Editing a minibinder against single-stranded DNA-binding protein B

The target is single-stranded DNA-binding protein B from Bacillus subtilis.

Target sequence: MFNQVMLVGRLTKDPDLRYTSAGAAVAHVTLAVNRSFKNASGEIEADYVNCTLWRKTAENTALYCQKGSLVGVSGRIQTRSYENEEGVNVYVTEVLADTVRFMDPKPREKAAD

Starting binder: SNYEQNVLDFMKEMYDLAKKTGDLNLKYQFFELLEESGIPFSPADKKPEDVKSIDDFLSFMKKVIEELEERIEQ

Predicted structure:
């Protein structure tokens, strides 16, 4: 069995760092990954990939990254499900990140800077 | 610099994945990484279209990795 994903892309928004009731850091980010070809209008489209980050990875991404930051993600495809209010199972596919590497030559800007 | 070391480490991970899987489509992410990170490579006009086999891709990646390692050591 084999499940591996590697992506290079840019964050679509600032990371939103949260903590579970058990105290574990979690962040959900969306990575814009450019396609390798132009569409009929001559533009490069992106795939928007949802990634879940845990613990140190979540904290470090929130600390060092912002909207537009260039990152490399290594991880795996993960699915999860829940039952909505109408009793229907809803399935979500995401990347569970093992590592996030901060590859942007421009450092994060602080709001007061 | 710290960002260049992070790029180098990620390139090595990409190399290992490409070697393990034989997946030539990884070349598109590798070239995007080069463009977005600003890491110089030789020849500077090389494009994904110039890489037509997994062996060519592995050789190219290894060359870029070695050049970046040398640059960081200075």
């Amino acid at each position: 069995m084999f499940n591996q994903v590697m992506l290079v892309g840019r964050l679509t928004k600032d990371p939103d760092l949260r903590y579970t009731s058990a105290g574990a850091a979690v962040a959900h980010v969306t990575l814009a990954v450019n396609r390798s070809f132009k569409n009929a209008s001559g533009e490069i489209e992106a795939d928007y990939v949802n990634c879940t980050l845990w613990r140190k990875t979540a904290e470090n991404t929130a600390l060092y990254c912002q909207k537009g930051s260039l990152v490399g993600v290594s991880g795996r495809i993960q699915t999860r499900s829940y039952e909505n209010e109408e009793g229907v199972n809803v399935y979500v596919t995401e990347v569970l990140a093992d590592t996030v590497r901060f590859m942007d030559p421009k450092p994060r800007e602080k709001a007061a800077d | 610099s710290n960002y260049e070391q992070n790029v180098l480490d990620f390139m090595k991970e990409m190399y290992d994945l490409a070697k393990k899987t034989g997946d030539l489509n990884l070349k598109y992410q590798f070239f995007e990484l080069l463009e977005e990170s600003g890491i110089p490579f030789s020849p500077a006009d090389k494009k994904p279209e110039d890489v037509k086999s997994i062996d060519d891709f592995l050789s190219f990646m290894k060359k870029v990795i070695e050049e970046l390692e040398e640059r960081i050591e200075q």

Every structure and binding outcome here is a computed prediction, and none has been measured.

Round 1 applies E36L/E70R to the starting binder, our first template, and predicted binding stays about the same. Binder E36 forms a salt bridge with target R10 and rests against target L70. Leucine keeps only the nonpolar contact, while binder Q29 gains a hydrogen bond to the backbone of target V8. Binder position 70 stays outside the interface. The salt bridge seems dispensable, or its loss is offset, and the template stands.

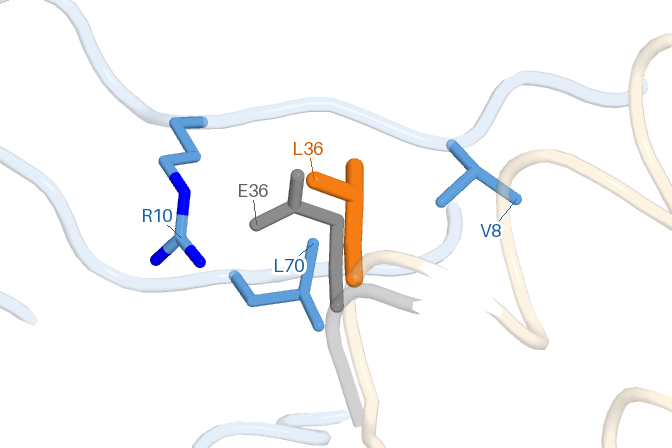
E36L is shown with the old side chain in gray, the new one in orange, and target V8, R10 and L70 in blue. Dashes in these pictures mark polar contacts in a single prediction; the text counts only contacts that most of the models share.

Round 2 tries E32A/S37N, a predicted loss that is not kept. In the template, E32 hydrogen-bonds to target N34, and S37 grazes target L70, M103 and P105. Alanine cannot make that bond, and asparagine may fit poorly beside those nonpolar residues. The edited binder cannot be placed reliably, so both explanations are conjecture.

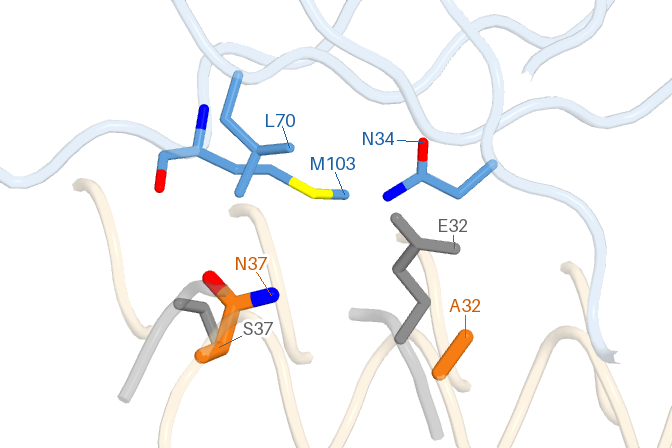
S37N and E32A are shown with target N34, L70 and M103.

Round 3, E13Y/E36M, is predicted to destabilize the complex greatly. Template E13 lies against target M6, hydrogen-bonds to target S74 and pairs with target R101, while binder E36 pairs with target R10. Together the edits remove the acidic partners of both arginines, which may explain why no convincing arrangement emerges. Both are discarded.

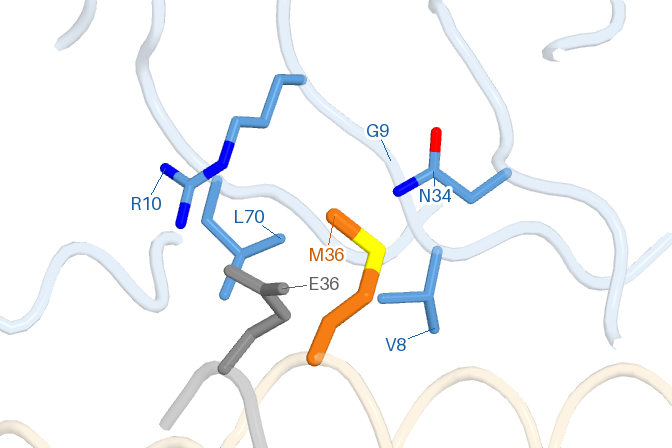
E36M is shown with target V8, G9, R10, N34 and L70.

Round 4 makes Y3W/E13W/E32L/L33Y and is set aside with a large predicted loss. In the template, Y3 lies along target M103, D104 and P105, and L33 sits against target V8 and M103. Larger rings might crowd these sites, and replacing the glutamates removes polar partners for target R101 and N34. The new binding geometry is uncertain, and no single edit can be blamed.

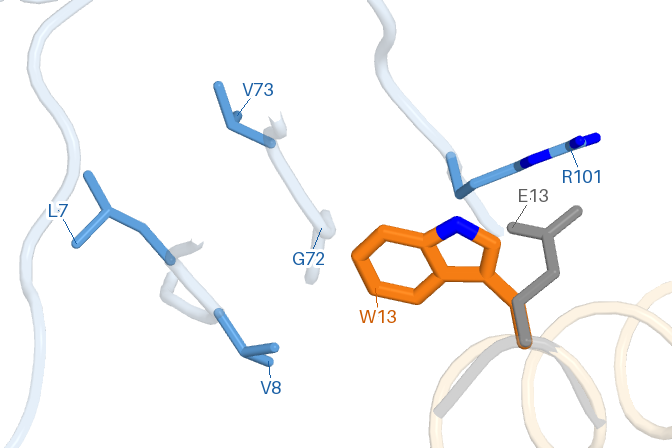
E13W is shown with target L7, V8, G72, V73 and R101, with the old binder laid onto the new pose.

In round 5, Y3L/E32S gives a predicted loss. Leucine at binder position 3 still reaches target M103, D104 and P105, though it may cover them less well than a broad aromatic ring. Binder S32, shorter than glutamate, loses hold of target N34. Either edit could be responsible, and neither is adopted.

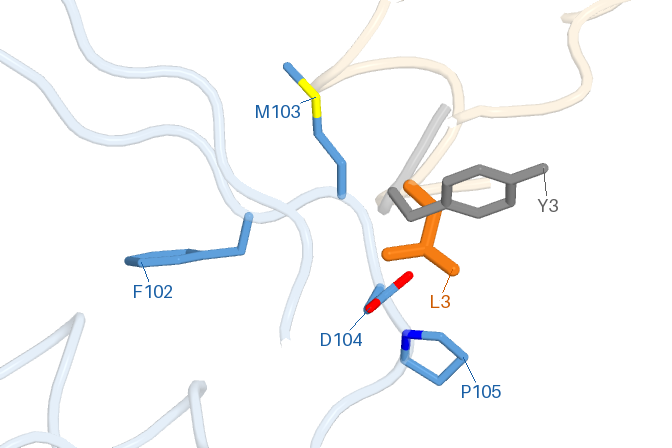
Y3L is shown with target F102, M103, D104 and P105.

Round 6 brings P40K/D45N/R71K/E73A, with essentially no predicted change. These positions lie in the binder's loop and third helix, and none holds a target contact before or after. Elsewhere, binder E32 meets target V8 and binder E36 hydrogen-bonds to target N34, so extra contacts need not bring a predicted gain. The template remains.

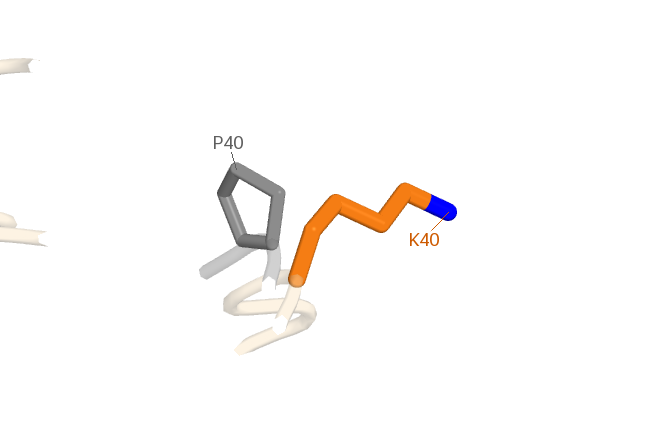
P40K is shown, with no target residue near enough to draw.

Round 7, Y3M/Y28E/Q29L/S37M, is a probable predicted loss. Binder M3 keeps the tyrosine's partners, E28 adds a hydrogen bond to its contact with target S36, L29 settles against target V8, and M37 only brushes target L70 and M103. Binder L17 and L26 pick up target F2 and M6, respectively. However, binder E32 loses its hydrogen bond to target N34, and binder L33 leaves target V8. The rearrangement may cost more than it returns, and the edits are dropped.

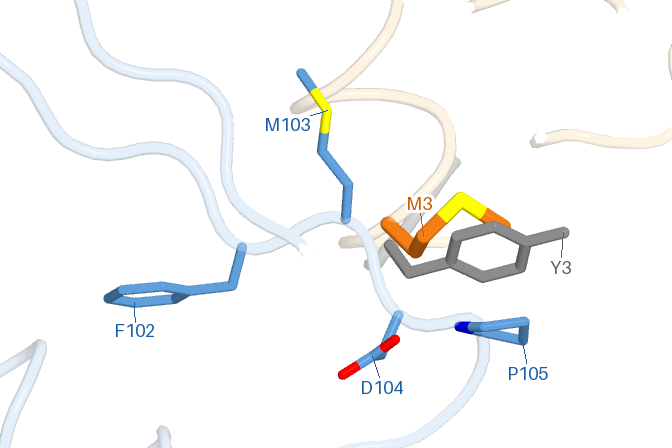
Y3M is shown with target F102, M103, D104 and P105.

Round 8 tests E32A/I39V/S42K/P43S, and the prediction is level with the template, which stays. Alanine gives up target N34, and the loop edits make no lasting target contact. Binder Q29 bonds to the backbone of target V8, while binder Y3 slips off target D104. Since E32A is tolerated here, suspicion for the losses in rounds 2 and 5 shifts toward S37N and Y3L, although neither is tested alone.

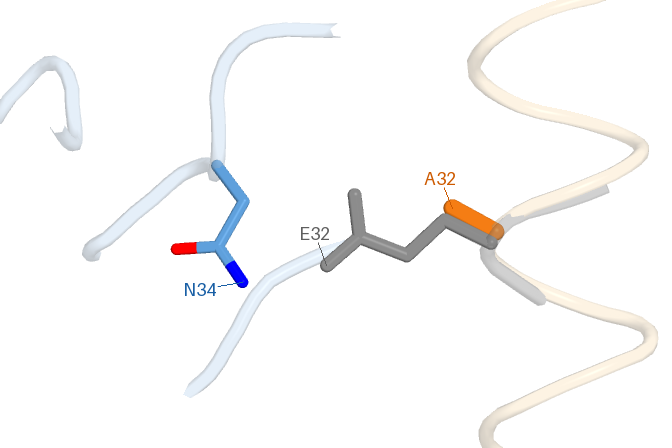
E32A is shown with target N34.

Round 9, P43S/D45N, is predicted to stabilize the complex and becomes the template. Neither loop position engages the target before or after. Binder Q29 gains the hydrogen bond to the backbone of target V8, but that bond also appears in rounds 1 and 8 without benefit, so the contacts do not explain the gain. Removing a rigid proline and a negative charge might change how the loop supports the helices.

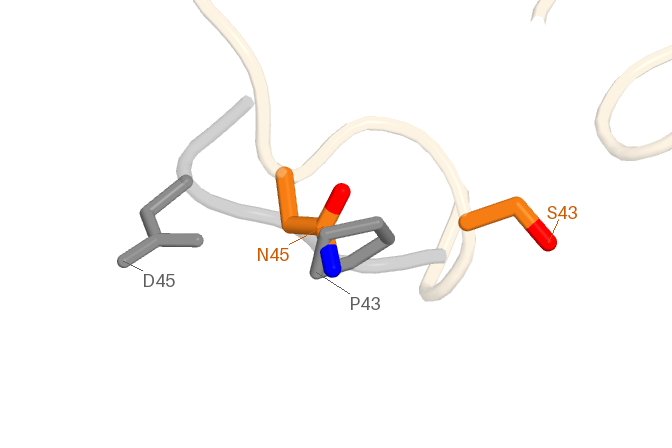
P43S and D45N are shown, with no target residue close enough to include.

Round 10 introduces E4M/K20E/E32A/E35K and leaves predicted binding much as it is. Binder positions 4 and 35 have no settled target partner, and position 20 only skims target F2 with either charge. Binder A32 again gives up target N34 without evident cost, suggesting that this hydrogen bond matters little. None of the edits is carried forward.

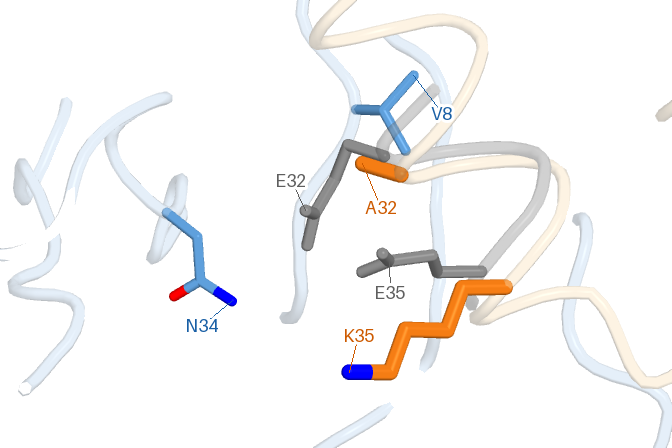
E32A and E35K are shown with target V8 and N34.

With N6W/E13L/Y28L/E36N, round 11 produces a large predicted loss. Template N6 hydrogen-bonds to the backbone of target F102, Y28 leans on target S36, and E13 and E36 pair with target R101 and R10. The variant has no dependable placement and is discarded. As in round 3, both glutamates lose their charge, a plausible cause, though bulky tryptophan at position 6 could also interfere.

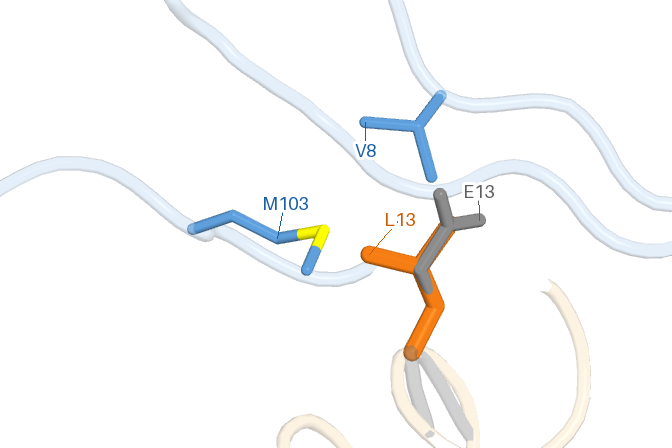
E13L is shown with target V8 and M103, with the old binder overlaid on the new pose.

Round 12 combines E32A/E36L, and the predicted effect is neutral. The binder's second helix loses its links to target N34 and R10, while L36 preserves the contact with target L70. Those polar links appear optional, which points toward binder E13 as the more important glutamate in rounds 3, 4 and 11. The template is unchanged.

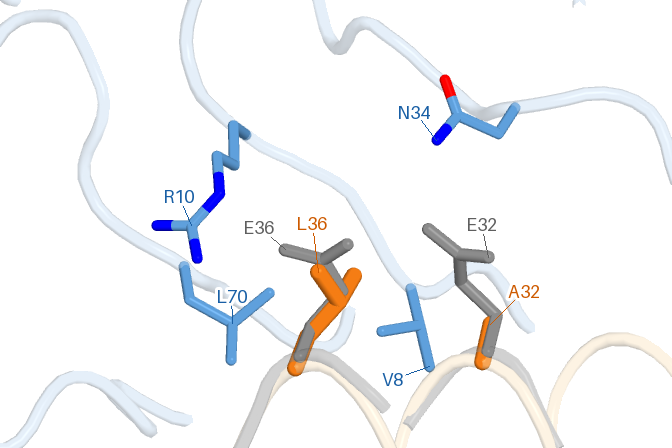
E36L and E32A are shown with target V8, R10, N34 and L70.

Round 13 makes K12R/L17N, for a predicted gain. In the binder's first helix, L17 rests against target Q4 and M6. Asparagine keeps the M6 contact and hydrogen-bonds to Q4, whose amide may be better matched by another amide than by leucine. Binder L26 also comes against target M6. Position 12 has no stable target contact, making L17N the likelier contributor, but the edits are not tested separately. Both enter the template.

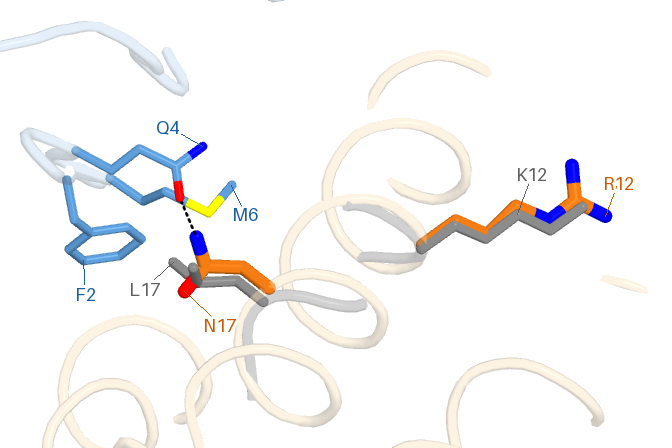
L17N and K12R are shown with target F2, Q4 and M6.

Round 14, K19R/F41L, makes no appreciable difference to the prediction. Neither position, in the binder's first helix and loop respectively, holds onto the target. Elsewhere, binder T21 loses target F2 and binder L26 loses target M6, which suggests that these contacts contribute little. The template is retained.

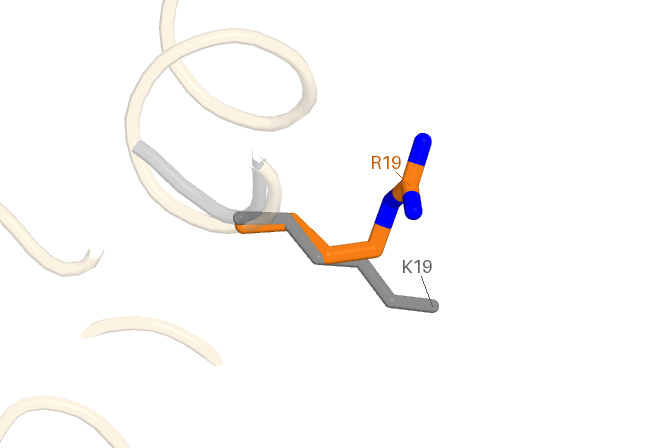
K19R is shown, with no target residue within drawing range.

Round 15 applies E4M/F41L/K63P/R71K and yields a slight predicted gain, so all four edits join the template. None of these positions contacts the target steadily before or after, leaving the gain unexplained. Proline usually disrupts helices, so P63 in the binder's third helix is not a general recipe.

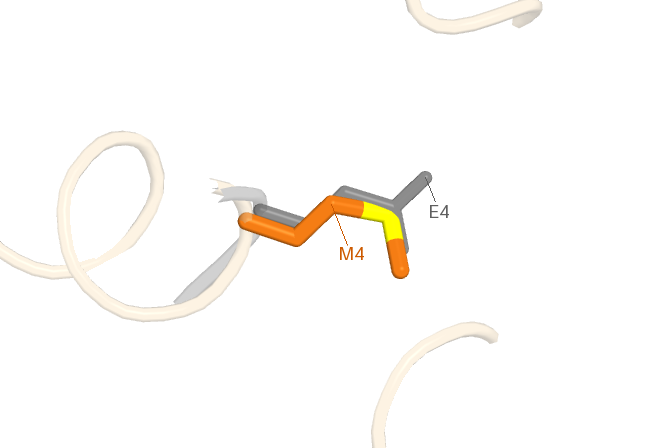
E4M is shown, with no target residue near enough to appear.

Round 16, E13K/Y28N, is predicted to destabilize the complex severely and is not adopted. Binder K13 touches target M6, but the salt bridge to target R101 is gone, and binder D9 loses its own salt bridge and packing with that arginine. Binder N28 keeps target S36 and adds a hydrogen bond to it. New contacts from binder N6 to target R101, and from binder Q29 to the backbone of target M6 and L7, do not compensate. The likeliest reading is that a positive lysine disrupts the acidic site holding R101, although Y28N may contribute.

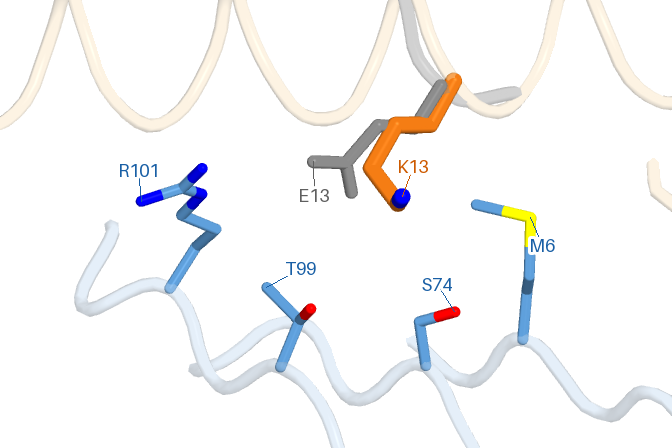
E13K is shown with target M6, S74, T99 and R101.

The best design is the template from round 15. It carries E4M/K12R/L17N/F41L/P43S/D45N/K63P/R71K and represents a large predicted gain over the start, with a confidently modelled interface.

Final binder: SNYMQNVLDFMREMYDNAKKTGDLNLKYQFFELLEESGIPLSSANKKPEDVKSIDDFLSFMKPVIEELEEKIEQ

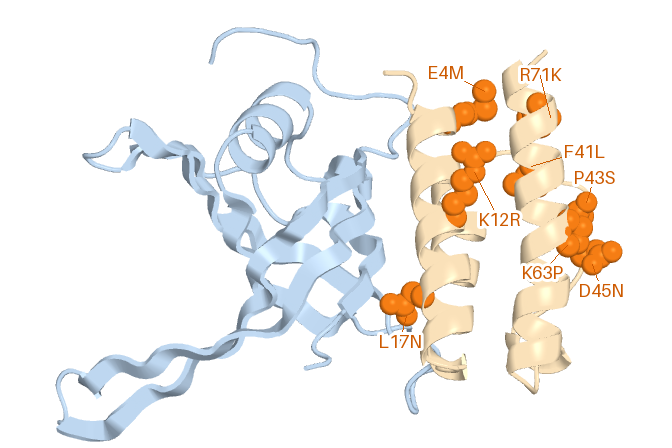
The whole final complex is shown with the target in pale blue, the binder in pale orange, and side chains that differ from the start as orange spheres.

Against this target, the predictions favor a nonpolar center flanked by acidic partners for target R101. Binder F10 supplies that center, touching target M6, V8, G72, V73, R101 and M103, with support from binder V7, M14 and L33. Binder D9 and E13 both pair with R101, and binder N6 bonds to the backbone of target F102. Binder V7, D9, F10 and M14 are never edited, so their importance is inferred from the structure alone.

Around the center, the predictions favor keeping tyrosine at binder position 3 against target M103 to P105, and a small serine at position 37. Asparagine appears to suit binder position 17 beside target M6, although its hydrogen bond to target Q4 does not persist in the final model. Binder Y28 and Q29 meet target S36 and the V8 backbone. Their neighbors are forgiving, with position 32 accepting alanine and position 36 accepting leucine, and edits away from the interface can also bring predicted gains.

Above all, the predictions favor keeping glutamate at binder position 13 and avoiding aromatic, nonpolar or positive replacements. Every variant that replaces it, always alongside other edits, suffers a large predicted loss.